# Side-chain swaps in a minibinder for a CULT domain

The target was a CULT domain-containing protein from Solidesulfovibrio.

Target sequence: MVCAACRLMITAPSWRVAVAGTHRHVFANPLGHVFEIGCFAAAPGCAAIGSATSDFSWFPGTLWQAAVCVACGRHLGWRYVQSDGGTFFGLILNRLHQMPENLA

Starting binder: SNEEVLRLARLALERFKRTKDLEDYYDSESVYAPIYKKSKNPEFKRKLKEIMRKFKEVAEEIKR

The two are predicted to dock like this:
């Protein structure tokens, strides 16, 4: 799965995970912007930036940082740190393209 | 690191200049304003604020 803006490899379907019972979630931020996110165990194409915060976290008991594409800086989602120390990425799905290798 | 944040912010600015998509400007505010607010490093804050000012300048040119 690649960044829709610059086509950098961000993550893969094999890293999909269920968090809070599902892989896909629809959330709104405090300004009313709606995001559909998928949860992934890893996103090597992302940089998590800034201090982790619990403010307005969509996943109770977690901290989050903004996650951006390392090649072009596009905001792709958030990296979450769970209370047990586990981590996952919530990535904005319409900012990713799933690219079959055969079409490269 | 503060250096990587600045690098990524500059990359996002160069992308915004090419795309002229105002969503990139709004994303820049949501990502970088909290980082700016929480940082206690004056040199980093000054550099980041300058990048954010350039985002706003480009956004205003697009809206004309």

All structures and binding changes here came from a computational model, and none was observed experimentally.

## Helix 2 and the target's polar residues

The first mutant was D27N, in binder helix 2, where D27 lay against target H75 and formed a salt bridge with target R95. The swap plainly weakened predicted affinity. N27 kept the H75 contact but lost the bridge. Asparagine is about the size of aspartate, so the missing charge was the likely cause.

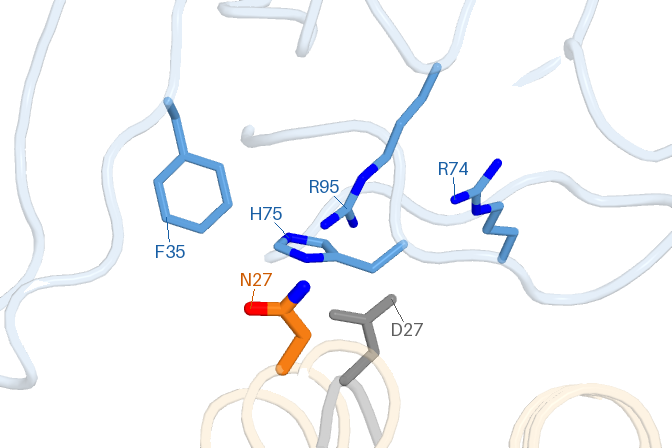
D27N near target R74, H75 and R95, with the old side chain in gray, the new one in orange and target residues in blue. Dashes in these pictures mark polar contacts in a single prediction; only those that persist from model to model count as bonds in the text.

K38Y, farther along helix 2, replaced a lysine that only grazed target S51 and T53. This variant was predicted to bind about as well as the start. Y38 hydrogen-bonded to target D55, apparently for no net benefit, and the swap was dropped.

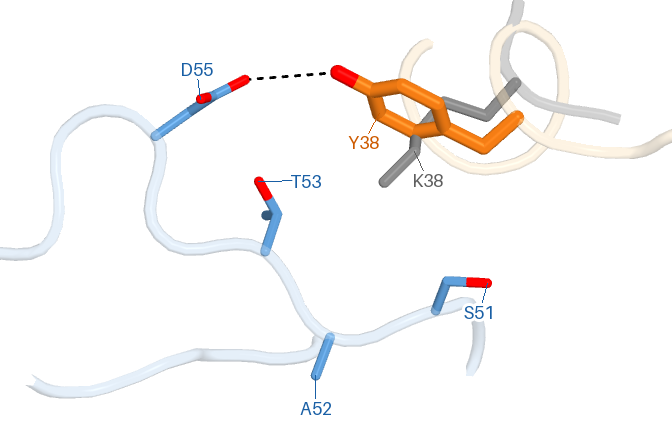
K38Y near target S51, T53 and D55.

D24Y, also in helix 2, replaced an aspartate that was salt-bridged to target R74. Against the starting sequence, its computed binding was judged plainly better, and it became the working design. Y24 rested against R74, while binder R15 gained a hydrogen bond to the backbone of target A5 and lost its unfavorable closeness to R74. Binder Y26 also reached target H33. An aromatic ring offers arginine a broad surface, which may have been worth more than another salt bridge, since binder E23 already supplied one.

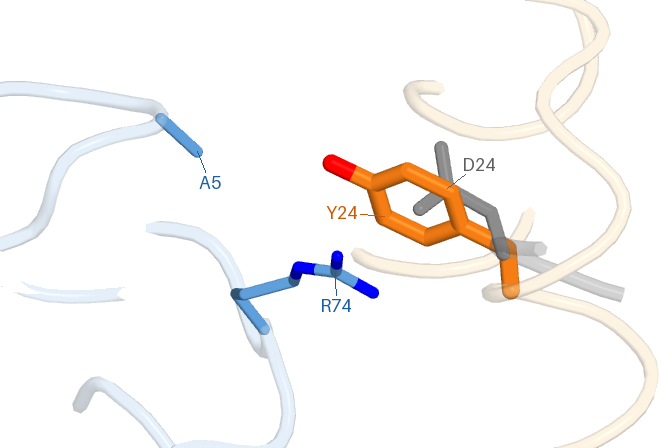
D24Y with target A5 and R74.

Y24T exchanged the ring lying against target R74 for a small, branched side chain. The prediction: a far worse binder. T24 hardly reached R74. Threonine has neither aspartate's charge nor tyrosine's surface, so it probably had little to offer the arginine. Y24 stayed.

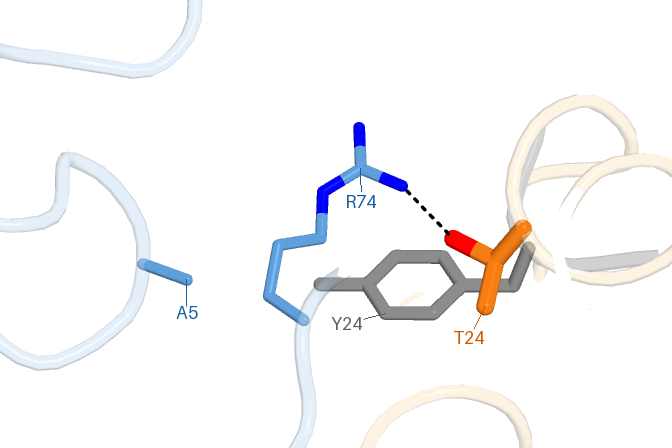
Y24T with target A5 and R74.

## Where both helices met the target

The next mutant was R15Q+K38P. In the working design, R15 on helix 1 touched target A5 and hydrogen-bonded to its backbone, while K38 hydrogen-bonded to target T53. Modelled engagement with the target plainly faded. Q15 contacted target C72 instead, and P38 had no stable partner. The lost hydrogen bonds could have been responsible, as could proline's poor fit in a helix, but the two swaps could not be separated.

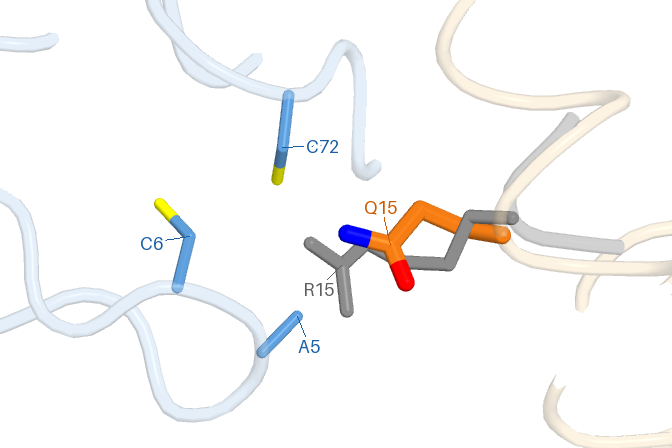
R15Q near target A5, C6 and C72.

L8H changed a helix 1 leucine that sat against target V68 and V70. It sharply weakened predicted affinity. H8 kept both contacts and added target A47 and I49, but the binder's V5 lost I49, its R15 lost side-chain contact with A5, and its E23 lost the bridge to R95. A polar ring may have suited this greasy patch poorly and shifted the binder. Touching more residues did not mean fitting better.

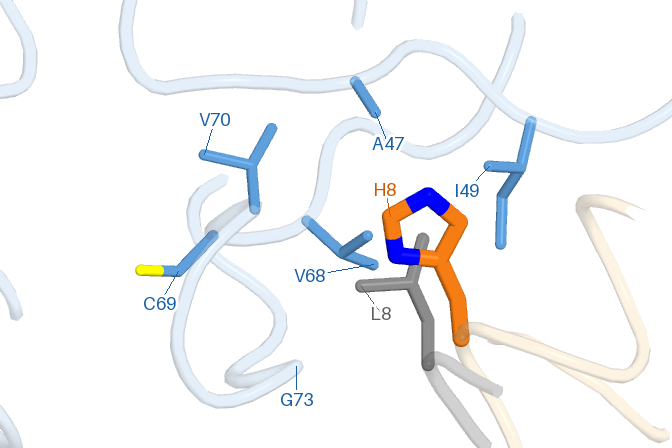
L8H among target A47, I49, V68 and V70.

Y32F+I35S altered two helix 2 residues that leaned on target I49, with I35 also covering target G50. This variant was predicted to bind far worse than the working design. Both new side chains made only glancing contact. Serine gives up most of isoleucine's nonpolar bulk, which made it a plausible culprit, although neither swap was tested alone.

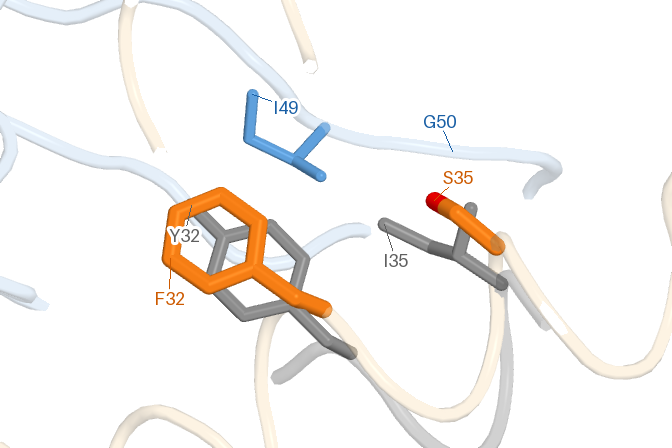
Y32F+I35S beside target I49 and G50.

Y26K+D27N changed neighbors on helix 2. Y26 touched target H33, and D27 contacted target H75 while bridging to both R74 and R95. Compared with the working design, computed binding was judged far worse. K26 found no lasting contact, and N27 only brushed target F35, H75 and R95. The result agreed with the earlier cost of neutralizing D27, but the lysine's share was uncertain because the background now included Y24.

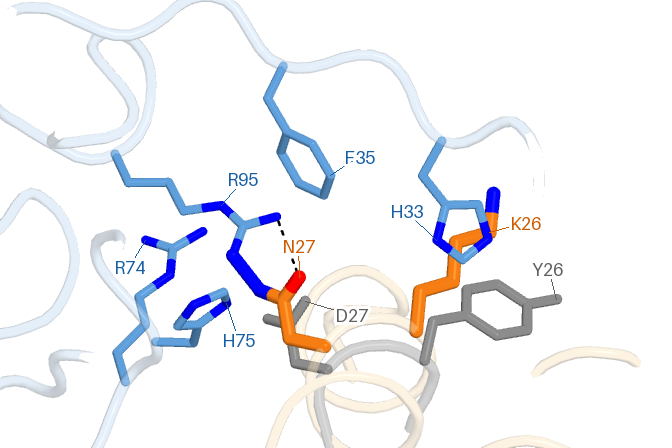
Y26K+D27N near target H33, R74, H75 and R95.

## Around target I49 and C72

V5T put a hydroxyl in place of a methyl on the helix 1 valine that touched target I49. The modelled result: a plainly worse binder. T5 only skimmed I49 and G50, and binder R15 lost side-chain contact with target A5. A new salt bridge from binder K38 to target D55 did not compensate. Since threonine and valine are similar in shape, I49 probably preferred a nonpolar partner.

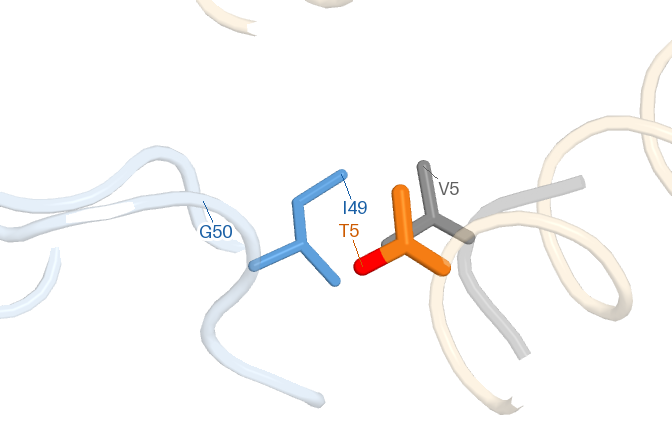
V5T beside target I49 and G50.

L11E+E23R changed a helix 1 leucine resting on target C72 and a helix 2 glutamate bridging to target R74 and R95. Predicted engagement fell steeply. E11 still touched C72, but R23 lost both bridges and placed a positive charge close to R74. Repulsion was a likely contributor, though replacing the nonpolar leucine with an acid could also have hurt.

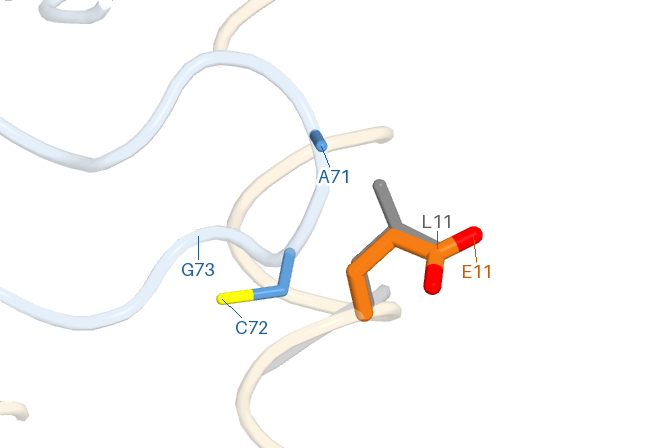
L11E near target A71, C72 and G73.

R15H+I35V shortened the arginine that held the backbone of target A5 and the isoleucine covering target I49 and G50. The pair plainly reduced predicted affinity. H15 contacted target C72 without the A5 hydrogen bond, and V35 was left at the edge of contact. Binder D27 and V31 gained contacts, but L11 and Y26 lost theirs and E23 lost its R95 bridge. Shorter reach at either position could have explained the decline.

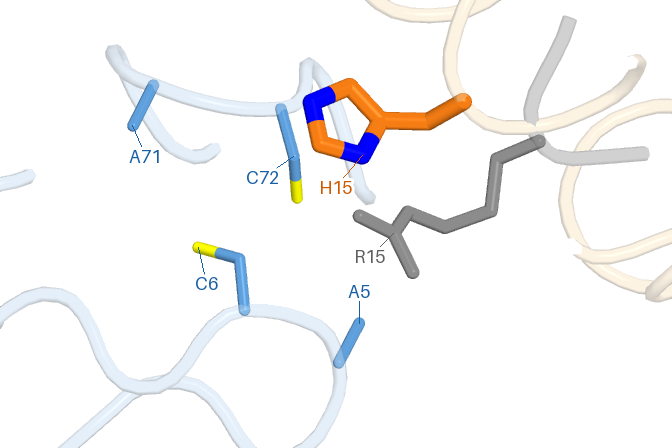
R15H near target A5, C6 and C72.

L8P+V31A made a swap in each helix. L8 had contacted target V68 and V70, and V31 had contacted target A66 and H75. The variant was predicted to bind about as well as the working design, and it was not kept. P8 retained only V68, and A31 only H75. Binder D27 and S30 gained hydrogen bonds to H75, perhaps offsetting losses at binder V5, R15 and Y26. Still, the contacts did not really explain why a helix-disrupting proline was tolerated.

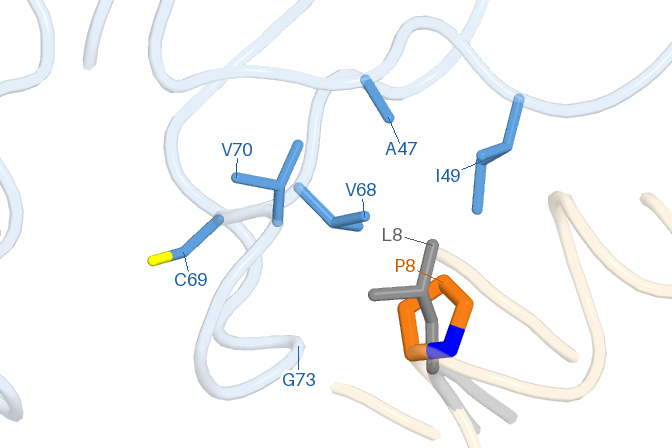
L8P near target I49, V68 and V70.

V5L+Y26Q replaced the valine touching target I49 and the tyrosine touching target H33. In comparison with the working design, its computed binding came out plainly better, so both swaps were carried forward alongside D24Y. L5 and Q26 kept the same partners. Binder L8 gained target G73 and binder K38 bridged to target D55, while binder Y32 lost I49. The longer leucine may have seated helix 1 more comfortably, but neither swap could be credited alone.

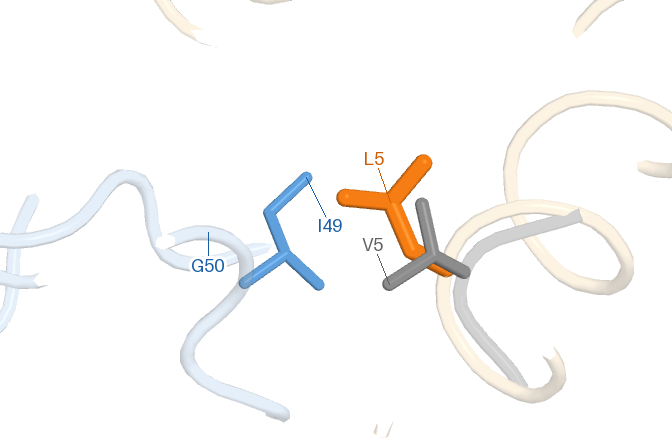
V5L beside target I49 and G50.

## The surface from target V68 to H75

A12G removed the helix 1 methyl that lay against target G73, at a residue whose backbone also hydrogen-bonded to that of target C72. The computed outcome: a much worse binder. G12 kept the hydrogen bond but lost G73, while binder R15 lost target C6 and binder E23 lost its R95 bridge. The methyl probably filled a close-fitting space, and glycine may also have loosened the helix.

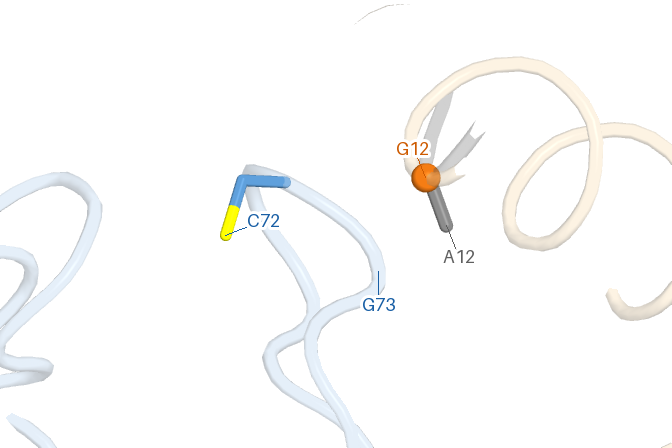
A12G beside target C72 and G73.

S30Y enlarged a helix 2 serine that made only faint contact with target N29 and L31. Modelled engagement held roughly steady, and the swap was not adopted. Y30 lay against target H33, F35 and H75 and hydrogen-bonded to H75, while binder V31 lost target A66. The ring may have gained about as much as it cost its neighbor.

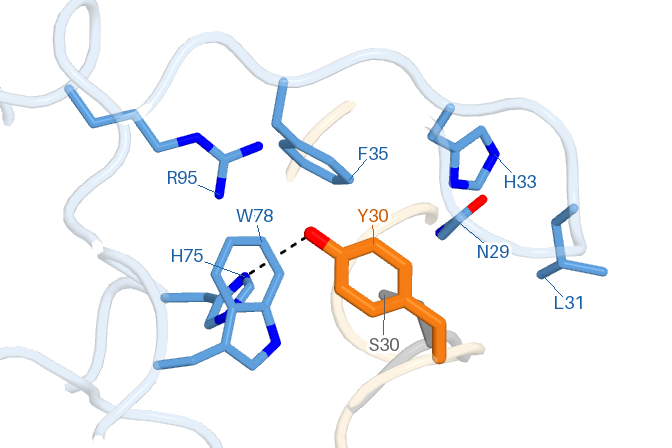
S30Y near target L31, H33, F35 and H75.

L8V shortened the leucine that now spanned target V68, V70 and G73. Predicted affinity dropped sharply. V8 reached only V68, binder R15 lost side-chain contact with target A5, and binder E23 again lost R95. Reduced reach may have mattered, but P8 had also touched only V68 without a net penalty when paired with V31A, so the contacts at position 8 were not a full explanation.

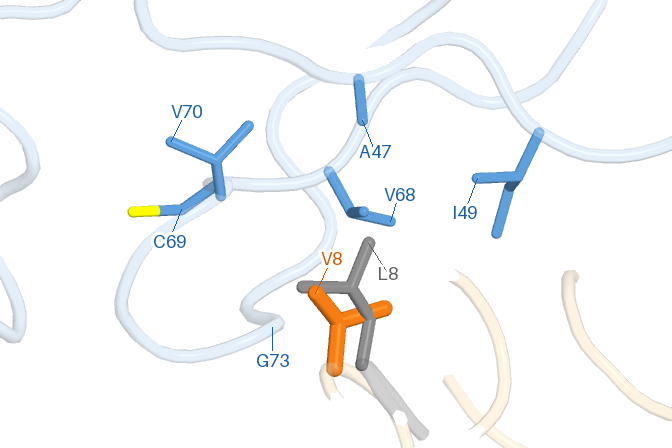
L8V near target V68, V70 and G73.

## The resulting interface

The best design was V5L+D24Y+Y26Q. It was predicted to bind far better than the start, and its interface was modelled with confidence.

Final binder: SNEELLRLARLALERFKRTKDLEYYQDSESVYAPIYKKSKNPEFKRKLKEIMRKFKEVAEEIKR

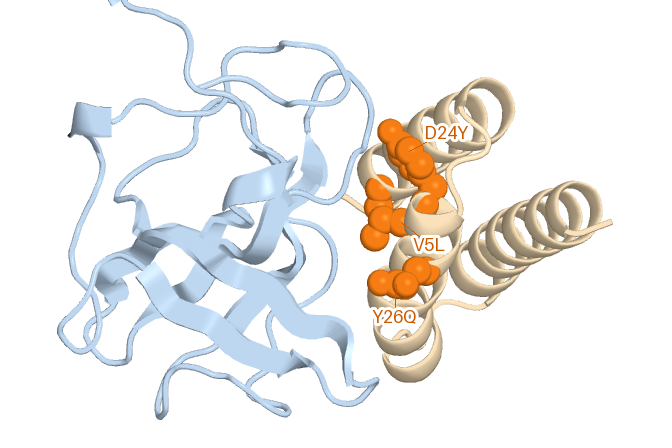
The final complex, with the target in pale blue, the binder in pale orange and the side chains that differ from the start as orange spheres.

On helix 1, the predictions favored nonpolar side chains: L5 against target I49, L8 across target V68, V70 and G73, and a small A12 against G73. Threonine at position 5, histidine or valine at 8, and glycine at 12 were the swaps to avoid. L11 on target C72, R15 reaching the backbone of target A5, and helix 2's I35 over target I49 and G50 also looked worth keeping, although each was changed only as part of a pair.

On helix 2, the predictions favored acids plus an aromatic ring around the target's arginines. Binder E23 and D27 bridged to R74 and R95, while Y24 lay against R74. Neutralizing D27 or shrinking Y24 to threonine was costly, as was the pair that reversed E23's charge. Q26 suited target H33 in combination with L5, whereas tyrosine at binder position 30 or 38 added contacts without a predicted gain. Overall, the predictions favored a binder that covered the nonpolar patch closely and kept its acids facing the arginines.